# Design review: a helical minibinder against a YopX family protein

The binder covered a surface of strands and loops on a YopX family protein from Acidaminococcus fermentans, where aromatic side chains lay alongside acidic loop residues. All structures were computer models, and their effects on binding were predicted, not measured.

Target sequence: MTRREILFRGYCPDEKRWVYGYYLKHKGCPEDGIEGCEAIGEPQKDLWFDWKEIDPLTLGQYSGFEDRYGAPLYDGDVVWVLDVLDKKRKREGTIRYLEKMGGWVVELKKPTSAEINVHAGTPELRHYVRRCEKAYDVLKERTIYDDYIRRWTMEEVAN

Starting binder, 65 residues: GKSKKERAKNLVQLSLVIIQRLAQAGVDLDDEELMNEVVSQISKHMPEVSREELVEAYKIAKKML

Backbone model:
């Protein structure tokens, strides 16, 4: 059995960029001069990591899926997917891990009444979702954190 | 260029990543043979870091869980 890496994305306000890698949360050790933080370590050669403190509200796990251009998809990514019935129609959704399904899904932003009714007998699918199965059906445009990150930028300008 | 203090902190954080996963799996972090194995595996990939530095980092990381 192959172990899979658990990878994350988080926003580093100090550097105003997203960082990708391993997630670490710890309480620190004051007697050794180490403050508690939440950080993501960008891997370097030979296990050295470049640790960056992140805003925990922006933390998102890598789904293991990519969009049609090979870009990795993380929890909280806003994507377009093709409509099942009309493949010329694109639907907005969000990448989520759904525990009750045990998998990664695209949770549609505005499901139709028909879509809601199809899933009414399945409590774990109360919101319309599609499993992430094919990268070519998912296009990454933005994240649910775009407005939140804009607030960081505006606060720094006003400072 | 990392200061000696930043190097030590980096090693502690590396140890934390590893031992947090072991602790979540229910492994006894006080087992000295486990510590030696973790240190040995890290040392293979970081030959420039002494075993003493890795042992110290492991002990500090345990206090931070």
């Amino acid at each position: 059995m192959t172990r899979r890496e658990i990878l994350f994305r988080g926003y580093c306000p100090d550097e105003k960029r997203w960082v990708y890698g391993y997630y670490l949360k710890h309480k620190g050790c004051p007697e050794d001069g180490i403050e508690g933080c939440e950080a993501i370590g960008e891997p370097q050669k030979d296990l050295w990591f470049d640790w960056k403190e992140i805003d925990p509200l922006t933390l998102g796990q890598y789904s293991g899926f990519e969009d049609r251009y090979g870009a990795p998809l993380y929890d909280g990514d806003v994507v377009w997917v093709l409509d099942v019935l009309d493949k010329k129609r694109k639907r907005e959704g969000t990448i989520r891990y759904l525990e009750k399904m045990g998998g990664w899904v695209v949770e549609l932003k505005k499901p139709t009444s028909a879509e809601i009714n199809v899933h009414a007998g399945t409590p774990e699918l109360r919101h319309y979702v599609r499993r992430c199965e094919k990268a070519y059906d998912v296009l990454k445009e933005r994240t649910i954190y775009d407005d939140y990150i804009r607030r960081w930028t505006m606060e720094e300008v006003a400072n | 260029g990392k200061s000696k203090k930043e190097r030590a902190k980096n090693l502690v954080q590396l140890s934390l990543v590893i031992i947090q996963r072991l602790a979540q799996a229910g492994v006894d972090l006080d087992d000295e043979e486990l510590m030696n194995e973790v240190v040995s595996q890290i040392s293979k990939h970081m030959p420039e870091v002494s075993r003493e530095e890795l042992v110290e980092a492991y002990k500090i990381a345990k206090k931070m869980l």

Initially, the binder's helix 1 lay across target Leu24, His26, Trp48, Phe49 and Trp51. Helix 2 and the following loop met target Leu47 and Trp48, while helix 3 covered the target loop around Cys29 and Asp32. Each step mutated the working design, the best binder so far, and was compared with it.

## Step 1: Q20F and L65T

Carrying Q20F and L65T, the binder was essentially unchanged in predicted binding. In helix 1, Gln20 had hydrogen-bonded to the backbone of target Lys25, whereas Phe20 lay against target Tyr22, Phe49 and Trp51. At the binder's C-terminus, Thr65 lost the backbone hydrogen bond to target Lys27. The pose shifted, perhaps trading polar contacts evenly for aromatic ones. Neither mutation was kept.

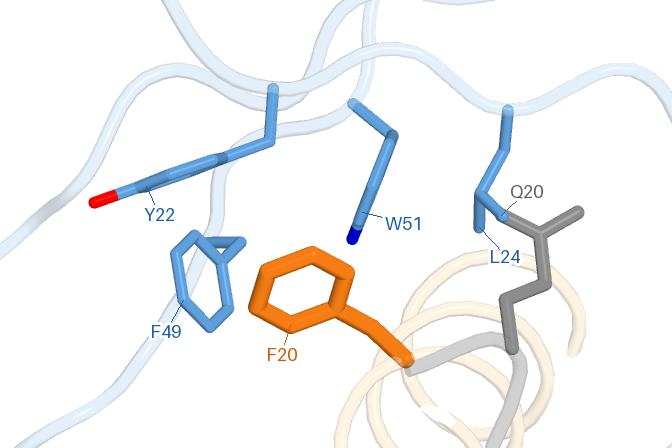
Q20F near target Tyr22, Phe49 and Trp51, with the old binder laid onto the new pose (old side chain gray, new orange, target residues blue). Here and below, any dashes link polar atoms that lie close in one sampled model; the text follows the consensus of the predictions, so the two can differ.

## Step 2: L14F and I60E

The modelled verdict on L14F with I60E was a probable loss of affinity, and both were dropped. Binder Leu14 had touched target Phe49, and Ile60, in helix 3, had rested against target Asp32. The variant could not be placed reliably. Glutamate might have repelled Asp32, though the larger ring at 14 could also have contributed.

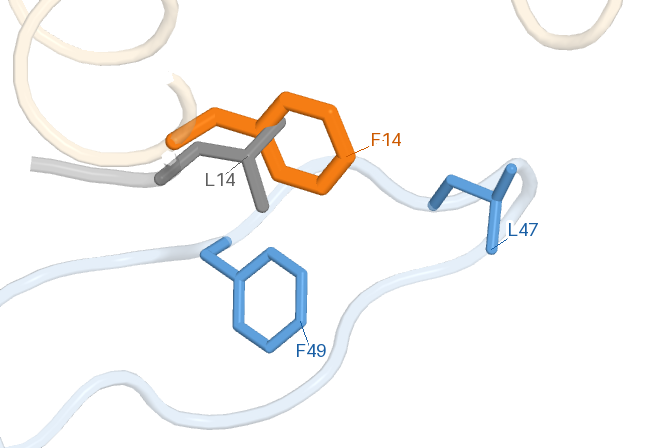
L14F beside target Leu47 and Phe49.

## Step 3: K63M

Predicted binding worsened with K63M, which was rejected. Lys63, in helix 3, had contacted target Cys29 and formed a salt bridge with target Asp32. No dependable pose emerged, but methionine retains much of lysine's length without its charge, suggesting that the salt bridge mattered.

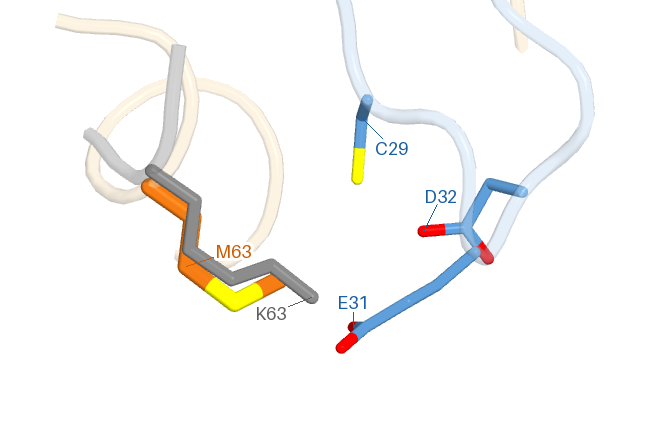
K63M near target Cys29, Glu31 and Asp32.

## Step 4: Q13E and E48F

Q13E with E48F was predicted to be affinity-neutral. In helix 1, Glu13 kept the glutamine's contacts with target Leu24 and Trp51 and added a hydrogen bond to target His26. Binder loop residue 48 exchanged a hydrogen bond to target Trp48 for packing against it, while binder Val49 lost touch with that ring. The working design stood.

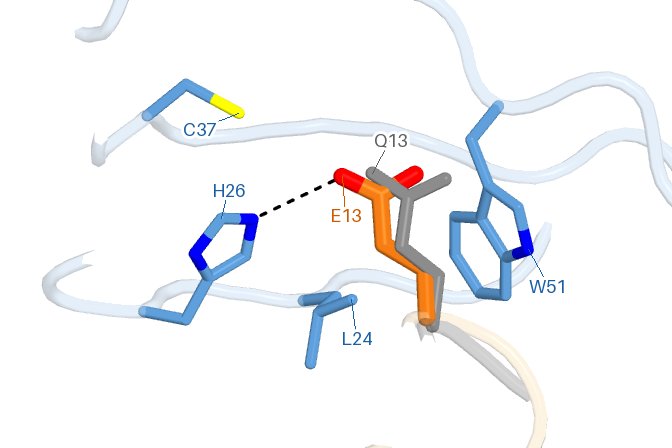
Q13E among target Leu24, His26, Cys37 and Trp51.

## Step 5: M46V and K63W

With M46V and K63W, the binder was impaired in predicted binding, so neither was retained. Binder loop residue Met46 had reached target Leu47 and Trp48, a harder task for the shorter valine. Tryptophan at 63, like methionine, could form no salt bridge with target Asp32. Either mutation could have been responsible, and the pose was uncertain.

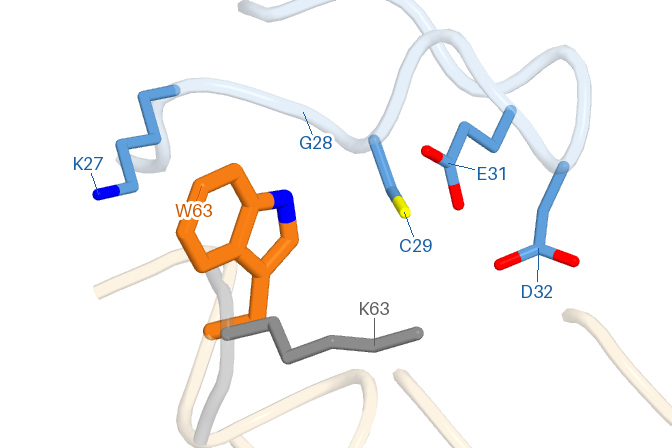
K63W near target Lys27, Cys29 and Asp32.

## Step 6: K5L and I60F

The calculations read K5L with I60F as a likely loss of affinity. Lys5, in helix 1, had made no consistent target contact, which cast more suspicion on the bulky ring replacing binder Ile60 beside target Asp32. There was no trustworthy pose to confirm this, and both were discarded.

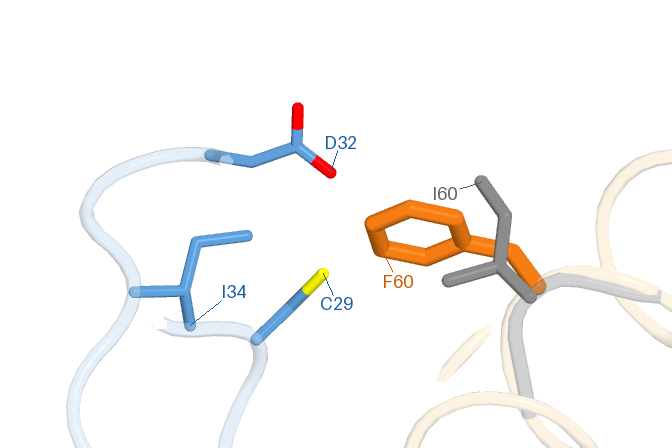
I60F near target Cys29, Asp32 and Ile34.

## Step 7: V12A and I60F

Modelled binding fell with V12A and I60F, and the pair was set aside. Val12, in helix 1, had touched target Ile34, and alanine offered less nonpolar surface. The variant's placement was unresolved. A second loss involving binder Phe60 suggested a poor fit beside target Asp32, although that mutation was never tested alone.

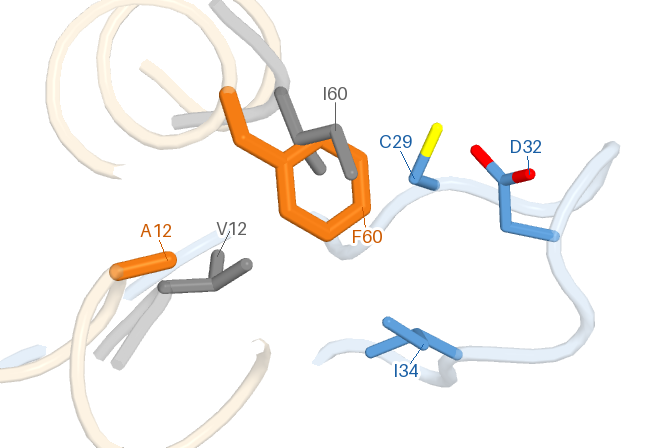
I60F and V12A with target Cys29, Asp32 and Ile34.

## Step 8: N10Q and M64I

N10Q with M64I was predicted to enhance affinity, and this became the working design. In helix 1, Asn10 had touched target Trp48 and hydrogen-bonded to the backbone of target Phe49. The longer Gln10 instead met target Asp50 and Trp51, bonding to the latter's backbone. In helix 3, Ile64 kept methionine's contacts with target His26, Gly28 and Cys29, but not Ile34.

Elsewhere, binder Lys9 gained contact with target Ile34 and a hydrogen bond to the Glu35 backbone, and binder Gln13 bonded to target His26. Binder Gln20 and Leu65 lost their hydrogen bonds. Better seating of helix 1 may have explained the gain, but neither mutation was isolated.

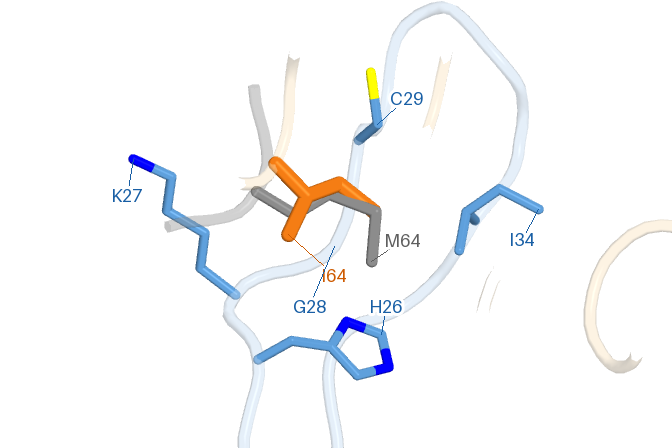
M64I near target His26, Gly28, Cys29 and Ile34.

## Step 9: V12L and L14Y

Carrying V12L and L14Y, the binder was severely impaired in predicted binding. Binder Val12 had sat against target Ile34, while Leu14 by now only grazed target Trp51. Enlarging both may have crowded the face of helix 1, though no reliable pose showed how. Neither was kept.

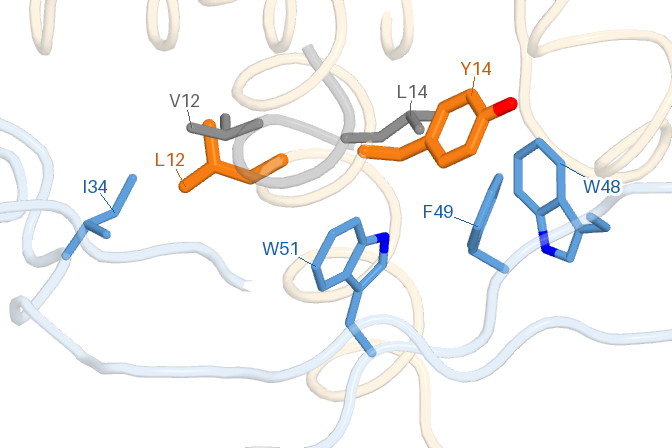
L14Y and V12L with target Ile34, Trp48, Phe49 and Trp51.

## Step 10: K9H and H45N

For K9H with H45N, the models indicated a probable drop in affinity, and both were rejected. Histidine lacked the reach that had let binder Lys9 span target Ile34 and the Glu35 backbone. In helix 2, asparagine removed the ring that had touched target Leu47. With the pose undetermined, these effects could not be separated.

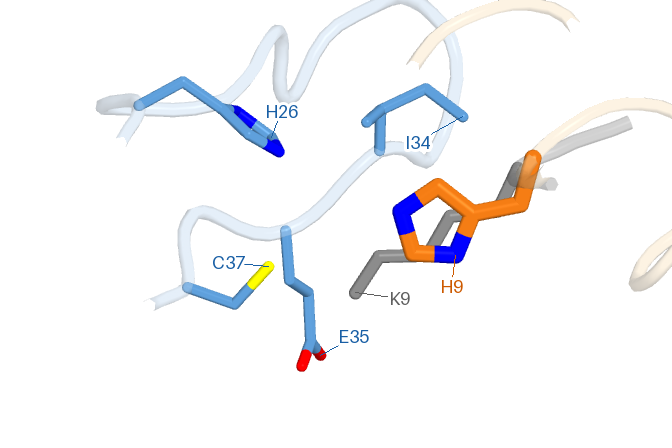
K9H near target His26, Ile34, Glu35 and Cys37.

## Step 11: I60N

Predicted binding worsened sharply with I60N, which was discarded. Binder Ile60 had lain against target Asp32, and the variant had no settled pose. Together with the glutamate and phenylalanine variants, this suggested a need for a compact nonpolar side chain, whether to cover the target loop or to support helix 3.

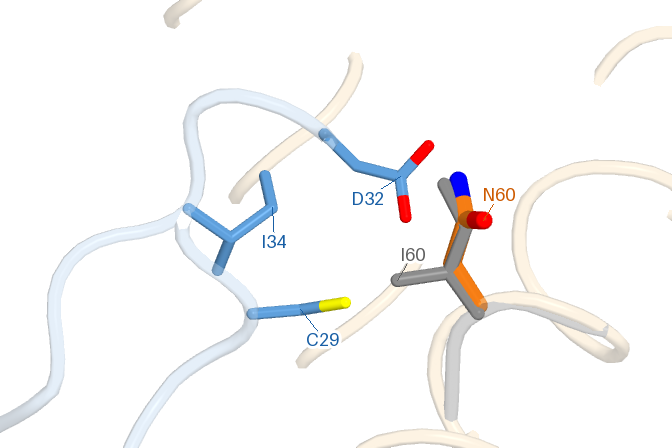
I60N laid onto the earlier design's pose, near target Cys29, Asp32 and Ile34.

## Step 12: L16A and I64K

L16A with I64K was predicted to reduce affinity greatly, and neither survived. Leu16, in helix 1, had covered target Leu24 and His26, and binder Ile64 had also met His26, along with target Gly28 and Cys29. Shrinking one and charging the other plausibly disrupted that shared patch, although the variant could not be positioned with confidence.

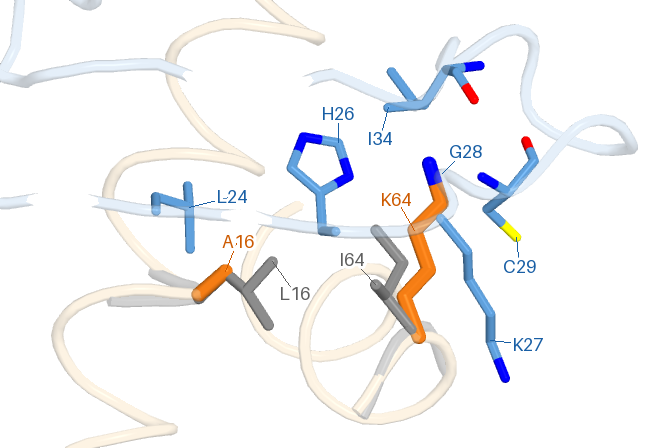
I64K and L16A laid onto the earlier design's pose, near target Leu24, His26, Gly28 and Cys29.

## Step 13: I64H

With I64H alone, the binder was heavily impaired in predicted binding, and isoleucine stayed. The models did not establish where the variant sat. A rigid, polar ring presumably suited target His26, Gly28 and Cys29 less well than the nonpolar isoleucine or methionine had.

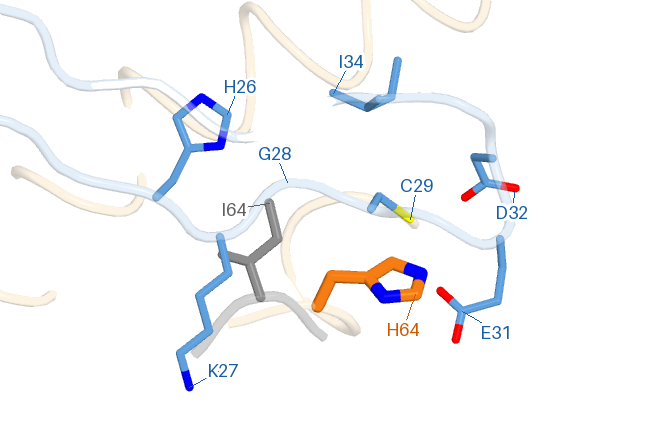
I64H near target His26, Gly28, Cys29 and Asp32.

## Step 14: V17L

The computed reading of V17L was that it probably made no real difference. In helix 1, Val17 had touched target Trp51, and leucine extended to target Tyr22 and Phe49 as well. As with binder Phe20, wider contact with these rings brought no predicted benefit, for reasons the contacts did not reveal. Valine remained.

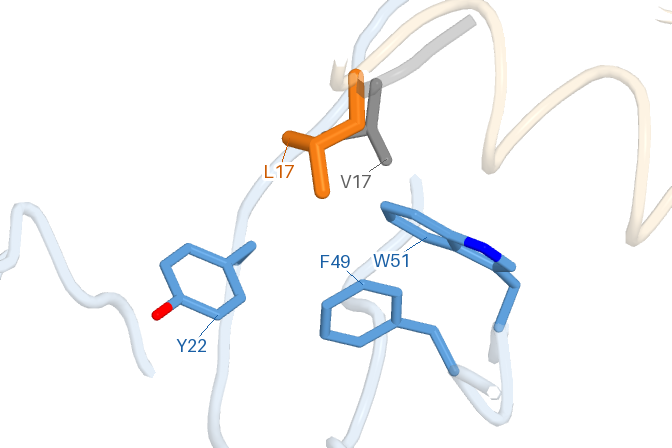
V17L beside target Tyr22, Phe49 and Trp51.

## Step 15: K9A and L16E

Modelled binding deteriorated greatly with K9A and L16E, so both were dropped. Alanine could not reproduce binder Lys9's hydrogen bond to the target Glu35 backbone, and glutamate put a charge where binder Leu16 had covered target Leu24 and His26. Either could have been costly, and no credible pose distinguished them.

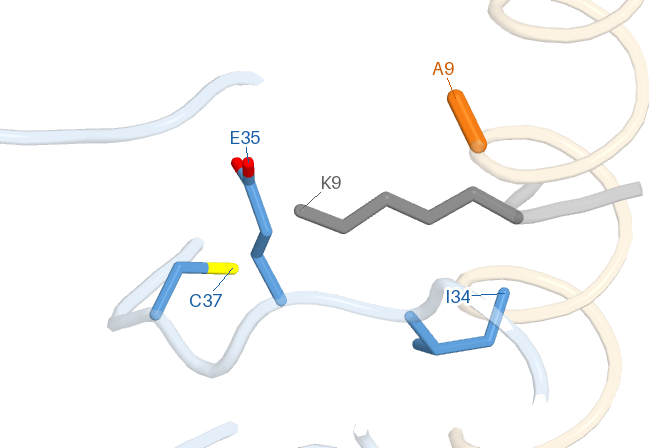
K9A laid onto the earlier design's pose, near target Ile34, Glu35 and Cys37.

## Step 16: L14N

L14N was predicted to be strongly affinity-enhancing and entered the working design. Binder Leu14 had only brushed target Trp51. Asn14 nestled against target Trp48 and hydrogen-bonded to both Trp51 and the Phe49 backbone, which binder Asn10 had once engaged. Binder Val17 also gained target Leu24 and binder Ile42 gained target Trp48, while binder His45 left target Leu47.

Despite its aromatic surroundings, this position apparently wanted a small amide able to pair with the strand's backbone. That was consistent with the earlier losses involving phenylalanine and tyrosine here.

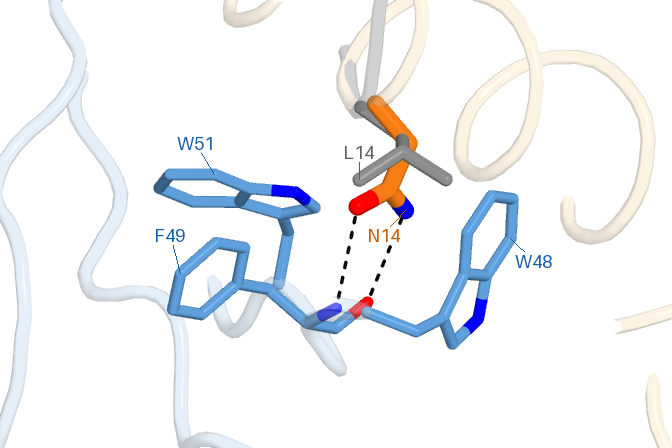
L14N among target Trp48, Phe49 and Trp51.

## Step 17: K2Y and I64M

Carrying K2Y and I64M, the binder improved in predicted binding, and both were adopted. In the binder's N-terminal loop, Tyr2 replaced lysine's salt bridge to target Asp50 with a hydrogen bond and packing. The restored Met64 again reached target Ile34, besides His26, Gly28 and Cys29. Binder Gln10 gained target Trp48, while binder Val12 and Val17 lost target Ile34 and Leu24, respectively. Either mutation could have supplied the gain.

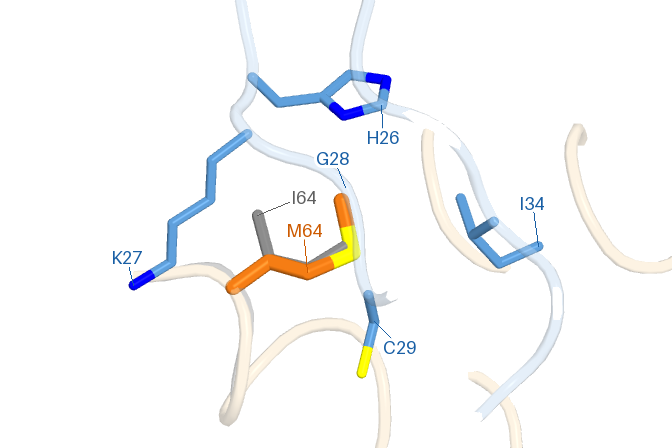
I64M near target His26, Gly28, Cys29 and Ile34.

## Step 18: Q20E and H45N

The prediction for Q20E with H45N was a likely loss of affinity, and neither was kept. Binder residue 20 skimmed the target near Leu24 both before and after. Binder His45, however, had hydrogen-bonded to the backbone of target Lys45 and leaned on target Trp48, whereas Asn45 met only target Asp46. Binder Gln10 also lost Trp48, so reduced cover of that ring was a plausible cause.

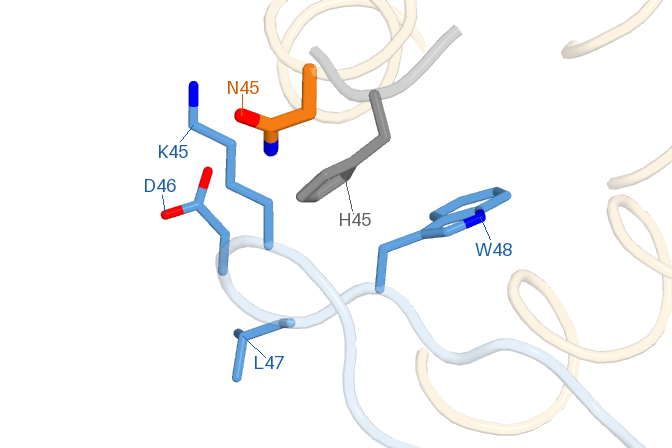
H45N near target Lys45, Asp46, Leu47 and Trp48.

## Step 19: H45N and M46Q

Predicted binding declined with H45N and M46Q, leaving the working design in place. Binder Gln46 preserved methionine's contact with target Trp48, but Asn45 lost that ring and the backbone hydrogen bond, only grazing target Lys45 and Asp46. Binder Gln10 again lost Trp48. The repeated pattern implicated H45N, though it always had a partner mutation.

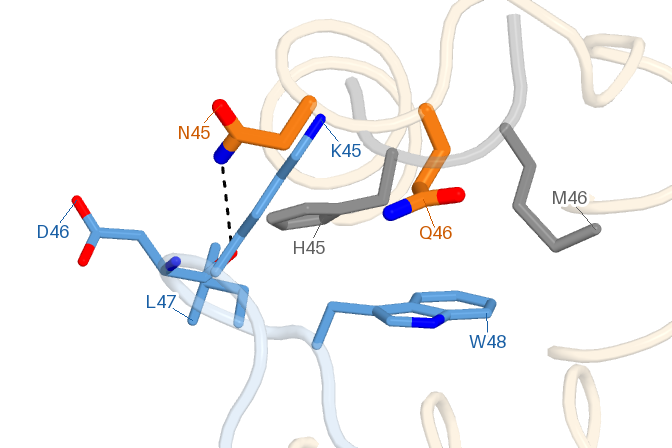
H45N and M46Q near target Lys45, Asp46, Leu47 and Trp48.

## The resulting design

The best design overall came from step 17. It differed from the start by K2Y, N10Q and L14N, and was predicted to bind far better, with a confidently modelled interface.

Final binder: GYSKKERAKQLVQNSLVIIQRLAQAGVDLDDEELMNEVVSQISKHMPEVSREELVEAYKIAKKML

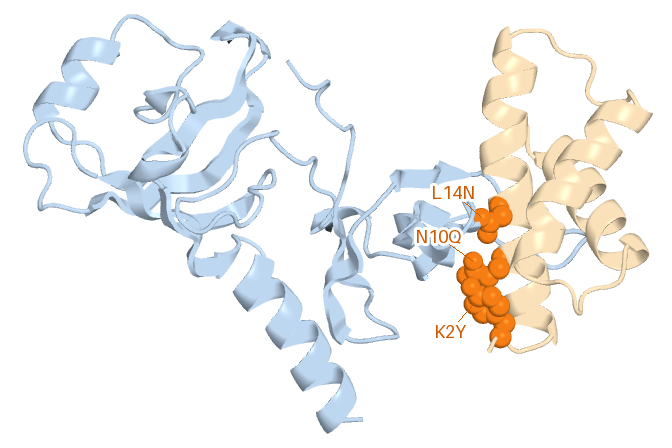
The whole final complex, with the target pale blue, the binder pale orange and side chains that differ from the start as orange spheres.

## What the target wanted

The predictions favored amides on helix 1 that hydrogen-bonded to the target's backbone: Asn14 to Phe49, the clearest single gain, and Gln10 to Trp51. Binder Leu11, Ile42, His45 and Met46 joined them around target Trp48. Binder Leu16 and Gln13 covered target Leu24 and His26. Binder Tyr2 met target Asp50, and Lys9 ended up against target Ile34, forming a salt bridge with target Glu53.

On helix 3, the models favored a compact nonpolar residue at 60, a lysine at 63 to pair with target Asp32, and methionine or isoleucine at 64. They argued against asparagine at 60, loss of the charge at 63 and histidine at 64. Paired mutations gave weaker warnings against aromatic rings at 14 or 60, a small or charged residue at 16, and replacing Lys9 or His45. Extra nonpolar bulk at binder positions 17 and 20 added contacts without a predicted gain.